Target: the PRC-barrel domain-containing protein from Actinomycetota (possibly one domain of it): MAEDDTEVGESIEITELVDDDGNVIGTVVDDVMVVTSEDGSIVEETIDVFDADGNLVVEEDVVDVYDADGNLVAEAGEILIEE

Starting nanobody, numbered sequentially along the chain: QVQLVESGGGPVEAGGSLRLSCAASGRTIYVLTMAWFRQAPGKEREFLSVLRVYGPGSSIADSVKGRFTMSRDPAKITVYLQMNGLKPEDTAVYYCAAANTIGWSGLRNEEGYDDWGQGTQVTVSS

Predicted structure:
């Protein structure tokens, strides 16, 4: 009988984007959620990119499904880009 | 627009090492994924490695696995290709590419990338 040993982890990282001169040109918020079991894992990653004025300019959400051997077996995602 | 500039190429003896760099400039806020490709004379452009600039994940072609390593500096939007154990068949122009998606589908093909560098020549002598 497979044990119900599902683990859920989440991390959120914020990174400032800089140009070659060291000027901050934006901010990236990277939110990673991982659900792991003995059958494999599911990784959802959401990236929000804000410009220097605080406007959301890119948002992407991707779900990756991995089998127990760590092979990517499925992927779905959406991206929204403001120009 | 995003401009990509490769550097670090040159002549090297077989068995040697090189570290390539690719720096992004311009509208770098849209650069979420970066990759290395190469093109040997008379051949099609070959995928080598890709990574997400932010967050986890990378992939490398089997043909160079164990010899080449891709890394990044997300604060500067710069990626690197460390090439060890170089062989004459590694002689090629090495290209950097960038995309605005973090998905893996299609990023092993050149058509998945929006921006390309001019390339840097690597020549491996025997």
């Amino acid at each position: 009988m497979a044990e119900d040993d599902t683990e859920v982890g989440e991390s959120i990282e914020i990174t400032e984007l800089v140009d070659d001169d060291g000027n901050v040109i934006g901010t990236v918020v990277d939110d990673v959620m991982v659900v792991t079991s003995e059958d494999g894992s599911i990784v959802e990653e959401t990236i929000d990119v804000f410009d220097a004025d605080g406007n959301l300019v890119v948002e992407e959400d991707v779900v990756d499904v991995y089998d127990a051997d760590g092979n990517l077996v499925a992927e779905a995602g959406e991206i929204l880009i403001e120009e | 627009q995003v401009q990509l500039v490769e550097s670090g190429g040159g002549p090297v003896e077989a068995g040697g090492s090189l570290r390539l760099s690719c720096a992004a400039s311009g509208r770098t806020i849209y650069v979420l994924t970066m990759a290395w490709f190469r093109q040997a004379p008379g051949k099609e452009r070959e995928f080598l490695s890709v990574l997400r600039v932010y967050g986890p994940g990378s992939s490398i072609a089997d043909s160079v696995k164990g010899r080449f390593t891709m890394s990044r500096d997300p604060a500067k939007i710069t990626v690197y290709l460390q090439m060890n154990g170089l062989k004459p068949e590694d002689t090629a122009v090495y290209y950097c590419a960038a995309a605005n998606t973090i998905g893996w589908s299609g990023l092993r093909n050149e058509e998945g990338y929006d921006d390309w560098g001019q390339g840097t020549q690597v020549t491996v002598s025997s």

All structures and binding outcomes here are computed predictions, not measurements.

## Design 1: Y30V

Q: In the binder's CDR1, Y30 rests against target V58 and I81 and hydrogen-bonds to the backbone of E82. What does Y30V do?

A: Predicted affinity increases, and this design becomes the template, the best so far and the base for further changes. V30 keeps only the V58 contact, while binder R27 now bonds to the E82 backbone. A small hydrophobic side chain seems sufficient here.

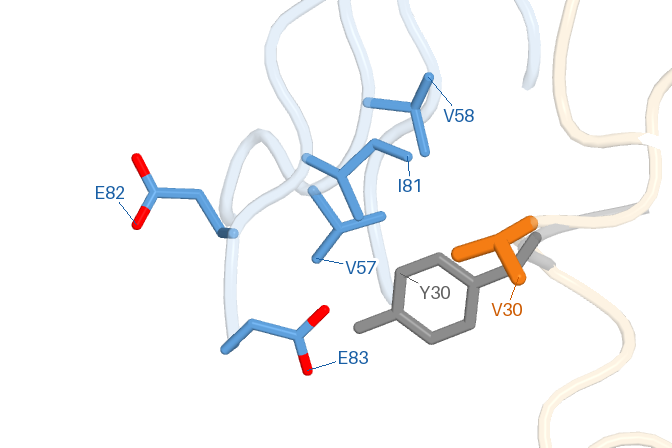
Y30V near target V58, I81 and E82, with the old side chain gray, the new one orange and target residues blue. Dashes in these pictures mark polar contacts in a single prediction; the text counts only contacts that most of the models share.

## Design 2: R52H+S105D

Q: Binder R52 in CDR2 forms a salt bridge with target E45, and S105 in CDR3 bonds through its backbone to target E75. How does R52H+S105D fare?

A: Predicted affinity decreases sharply, and no reliable pose emerges. Losing the salt bridge or placing an acid near E75 could be responsible; this design cannot separate them.

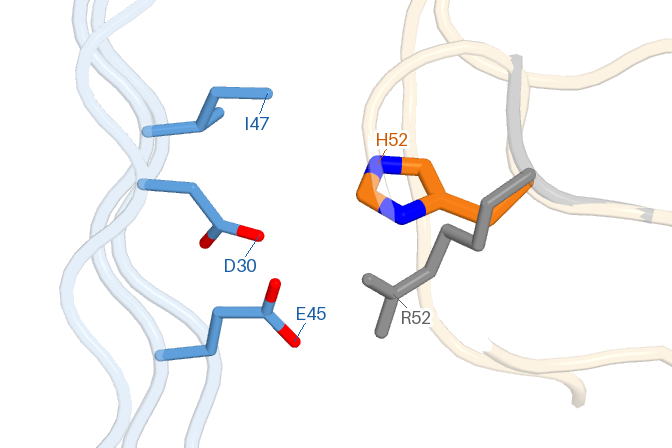
R52H near target D30, E45 and I47, with the variant laid onto the template's pose.

## Design 3: R52M

Q: What if R52M alone replaces the binder's salt-bridging partner for target E45?

A: There is a large decrease in predicted affinity, with the binder's placement uncertain. Methionine is long like arginine but nonpolar, which probably suits this acidic patch poorly.

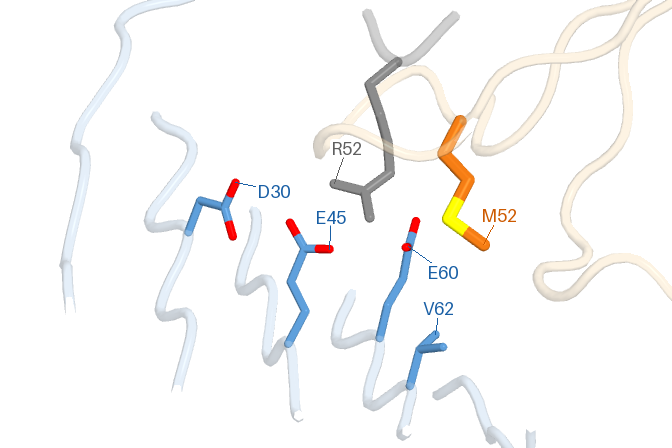
R52M near target D30, E45, E60 and V62.

## Design 4: T101G

Q: Binder T101 in CDR3 hydrogen-bonds to target E60. What follows from T101G?

A: Predicted affinity decreases, and the model finds no dependable pose. Glycine removes the hydroxyl and may also loosen the loop.

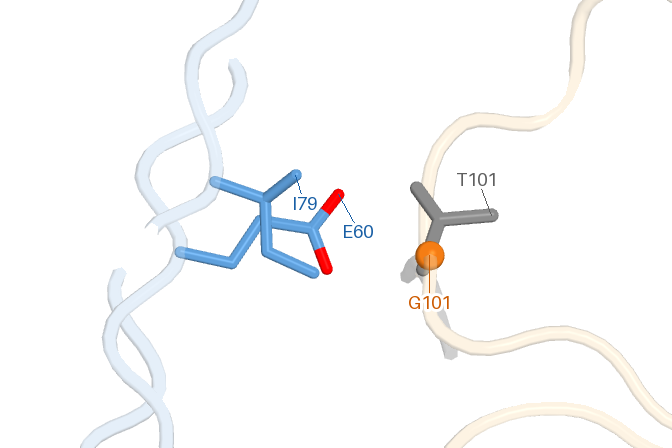
T101G near target E60 and I79.

## Design 5: R27K+I102R

Q: Binder R27 in CDR1 bonds to the target's E82 backbone and forms a salt bridge with E83. I102 in CDR3 nestles among target E45, I47, E60 and V62, its backbone bonded to E60. What comes of R27K+I102R?

A: A steep decrease in predicted affinity follows, without a trustworthy pose. Arginine may fit badly against I47 and V62 despite the nearby acids, but the shorter reach of lysine could also matter.

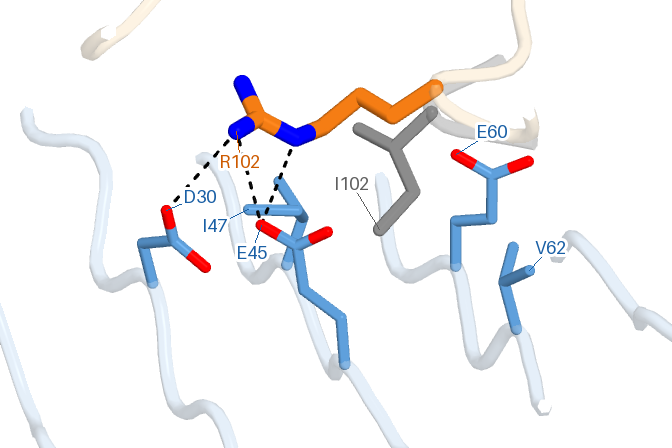
I102R near target E45, I47, E60 and V62.

## Design 6: I29L

Q: Binder I29 in CDR1 lies against target L17, V49, D51 and V57. What is the effect of I29L?

A: Predicted affinity increases, making this the template. L29 keeps V49, D51 and V57 but leaves L17. Its different branching may fit this mostly hydrophobic patch better, though the contacts alone do not explain the gain.

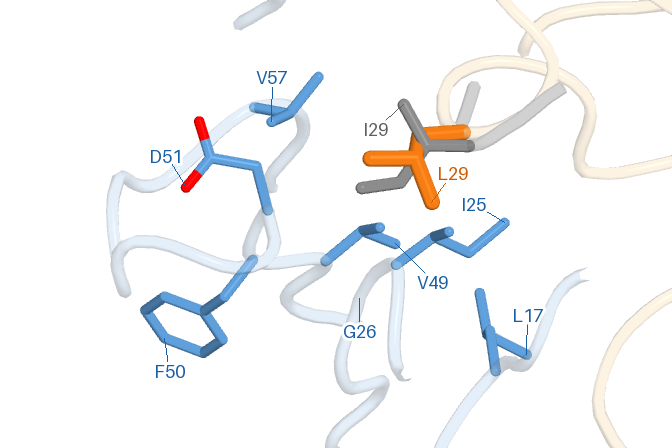
I29L near target L17, V49, D51 and V57.

## Design 7: L32K

Q: Binder L32 in CDR1 touches target I47. How does L32K turn out?

A: Predicted affinity decreases greatly, and the pose is unresolved. Although the target is acidic overall, lysine here would probably bury a charge against a hydrophobic side chain.

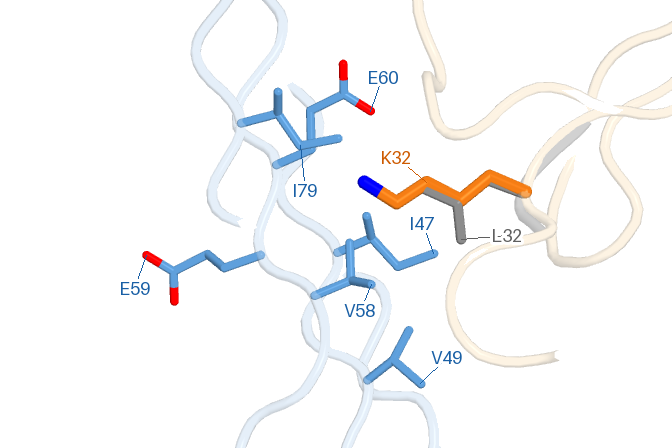
L32K near target I47, V49, V58 and E60, with the variant laid onto the template's pose.

## Design 8: G103M

Q: Binder G103 in CDR3 only grazes target E60, V62 and E75. What happens with G103M?

A: The result is an increase in predicted affinity and a new template. M103 lies across target V62, E75, A76 and G77, likely covering surface that glycine leaves open. Binder R27 loses its contact with target E83.

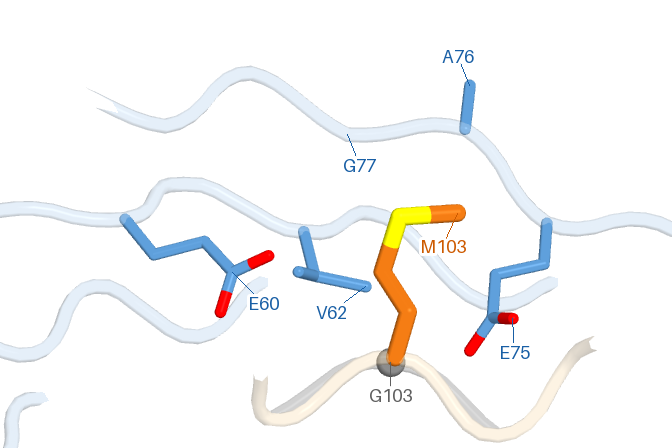
G103M near target V62, E75, A76 and G77.

## Design 9: R52H

Q: Binder R52 still forms its salt bridge with target E45. What does R52H do without S105D?

A: Predicted affinity increases, and the change is carried forward. H52 just brushes E45, binder framework residue K76 gains target V18, and M103 loses target A76. These shifts do not clearly explain the gain, though histidine, unlike methionine, keeps a polar group near the acid. S105D now looks the likelier problem in design 2, but the template has also changed since.

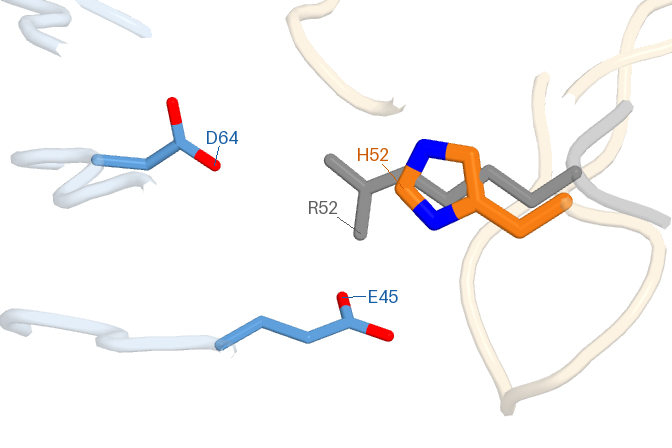
R52H near target E45 and D64.

## Design 10: R27Y

Q: Binder R27 hydrogen-bonds to the backbone of target E82. What does R27Y bring?

A: It brings a large decrease in predicted affinity and no convincing pose. A rigid, neutral ring probably cannot replace a flexible, positive side chain beside the target's acidic tail.

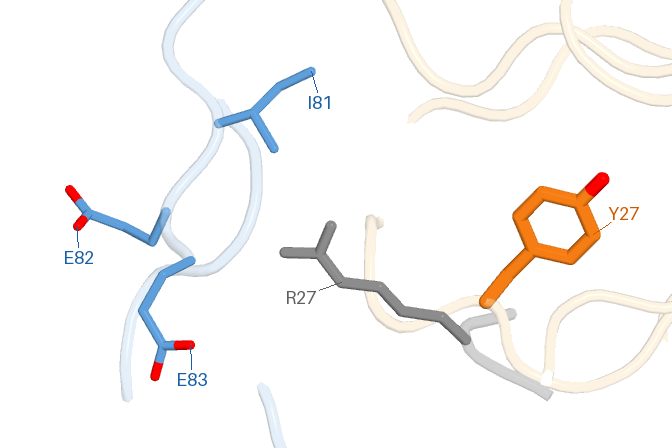
R27Y near target I81, E82 and E83, with the variant laid onto the template's pose.

## Design 11: M103D

Q: Binder M103 contacts target V62, E75 and G77. How does M103D compare?

A: Predicted affinity decreases sharply. D103 makes no lasting target contact, plausibly because E60 and E75 repel it. The interface rearranges: binder V30, L32 and Y54 gain target I81, V58 and V49, respectively. Meanwhile binder L32 loses I47, P56 loses V32, and T101 loses its bond to E60.

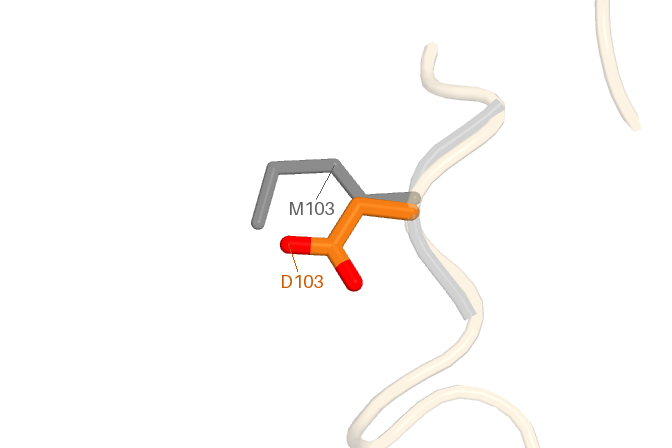
M103D, with the old binder laid onto the new pose and no target residue close enough to draw.

## Design 12: L32K

Q: Binder L32 still touches target I47. What does L32K do now that the template includes M103 and H52?

A: Once more predicted affinity decreases greatly, with no reliable pose. The repeat on a different template strengthens the inference that this site needs a nonpolar side chain.

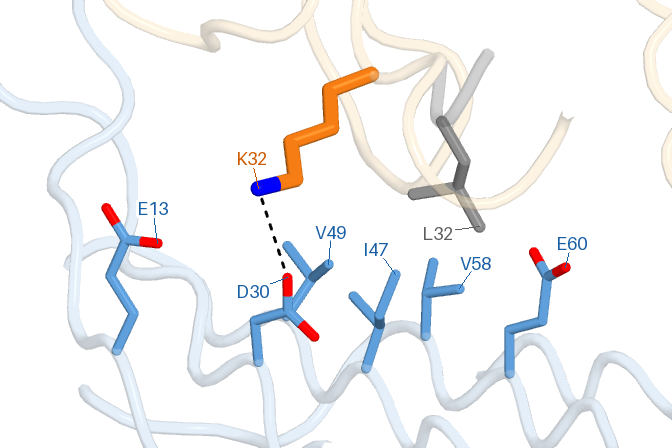
L32K near target I47, V49, V58 and E60.

## Design 13: L29G+I102T

Q: Binder L29 meets target V49, D51 and V57, while I102 sits among target E45, I47, E60 and V62. What results from L29G+I102T?

A: Predicted affinity decreases. G29 only skims target L17, V49 and V58, and T102 retains just E60, with both side-chain and backbone hydrogen bonds. Elsewhere, binder G55 gains a backbone bond to target D30, but Y54 loses target I47 and S105 loses its side-chain bond to E75. Both changes remove hydrophobic bulk, so either could be the cause.

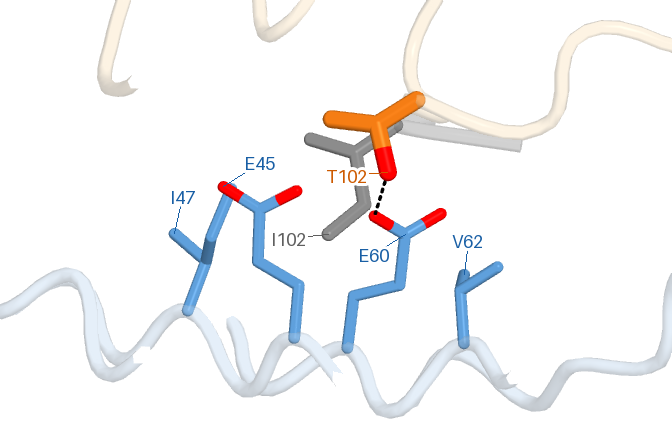
I102T near target E45, I47, E60 and V62.

## Design 14: I102S

Q: What about I102S alone, at the binder position surrounded by target E45, I47, E60 and V62?

A: This gives a decrease in predicted affinity. S102 bonds to E60 through side chain and backbone but gives up the other contacts. Binder L32 and Y54 also leave target I47 for neighbouring residues. An added hydrogen bond apparently cannot replace isoleucine's hydrophobic fit.

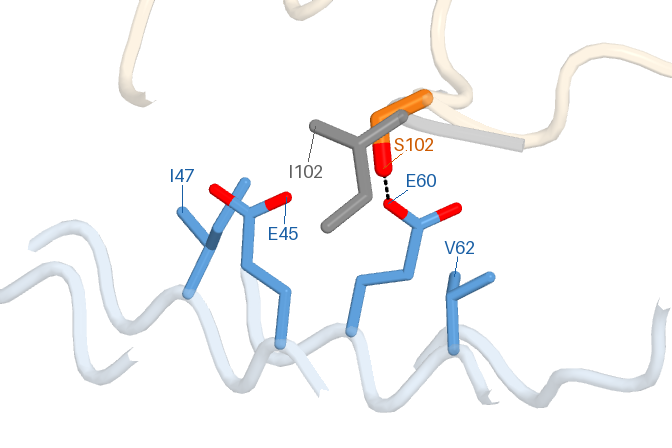
I102S near target E45, I47, E60 and V62.

## Design 15: L29V+Y54F

Q: Binder L29 touches target V49, D51 and V57, and Y54 in CDR2 covers target L17, V28 and I47. Where does L29V+Y54F lead?

A: Predicted affinity is about unchanged, so the template stays. V29 loses target D51, while F54 keeps the tyrosine's partners and adds T15. Binder H52 bonds to target E45 and I77 reaches L17, but V30 loses V58 and M103 loses G77. Both changes preserve hydrophobic character and may be harmless, or their effects may cancel.

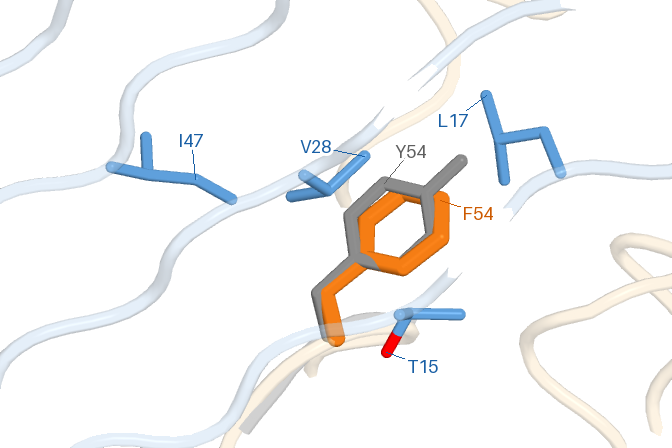
Y54F near target T15, L17, V28 and I47.

## Design 16: R27T

Q: How does R27T affect the design, given binder R27's bond to the target's E82 backbone?

A: Predicted affinity decreases. T27 has no consistent target contact. It is probably too short to reach the tail and, like tyrosine, lacks a positive charge.

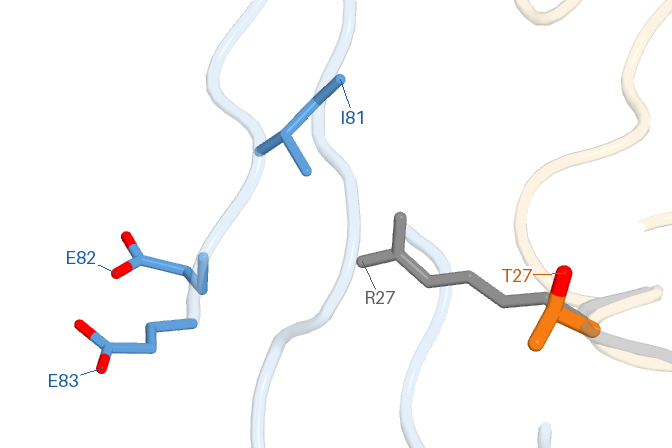
R27T near target I81, E82 and E83.

## Design 17: T28V+N100R

Q: Binder T28 in CDR1 lightly touches target I25, and N100 in CDR3 rests on target I81. What does T28V+N100R do?

A: Predicted affinity increases, and both changes enter the template. V28 still only brushes I25, and R100 grazes I79 and I81. In the binder's framework, I77 gains target L17 while K76 loses V18. These contacts explain little. Added positive charge may suit the acidic target, but neither change is tested alone.

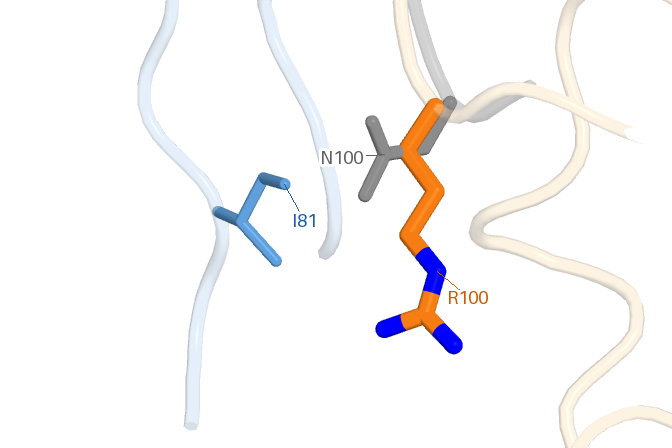
N100R near target I81.

## What this target wants

Design 17 is the best overall, combining T28V+I29L+Y30V+R52H+N100R+G103M. Its modelled interface is confident, and its predicted affinity is far above that of the start.

Final sequence: QVQLVESGGGPVEAGGSLRLSCAASGRVLVVLTMAWFRQAPGKEREFLSVLHVYGPGSSIADSVKGRFTMSRDPAKITVYLQMNGLKPEDTAVYYCAAARTIMWSGLRNEEGYDDWGQGTQVTVSS

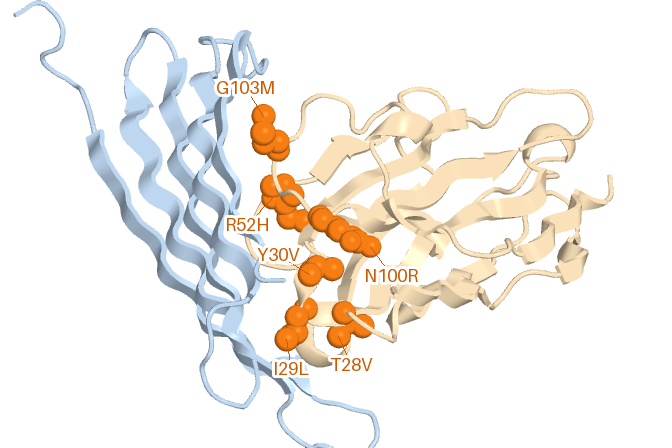
The final complex, with the target pale blue, the binder pale orange and side chains that differ from the start as orange spheres.

The predictions favor hydrophobic side chains on the nonpolar patches of the target's strands. Binder L29, V30 and L32 cover target V49, V57, V58 and I47, and an aromatic ring at binder position 54 covers L17 and V28. In CDR3, I102 and M103 supply bulk around target V62. Binder framework residues P74, A75 and I77 add contacts along the strand bearing target T15, L17 and V18.

Around these patches, the predictions favor hydrogen bonds: binder R27 to the target's E82 backbone, T101 and the I102 backbone to target E60, and the W104 backbone and S105 to target E75. Near target E45, binder position 52 appears to need a polar group, with histidine preferred.

They disfavor lysine at binder position 32, methionine at 52, glycine at 101, a small polar residue at 102, tyrosine or threonine at 27, and an acid at 103 or possibly 105. Even on so acidic a target, positive charge appears to belong at the rim of the interface, away from its hydrophobic contacts.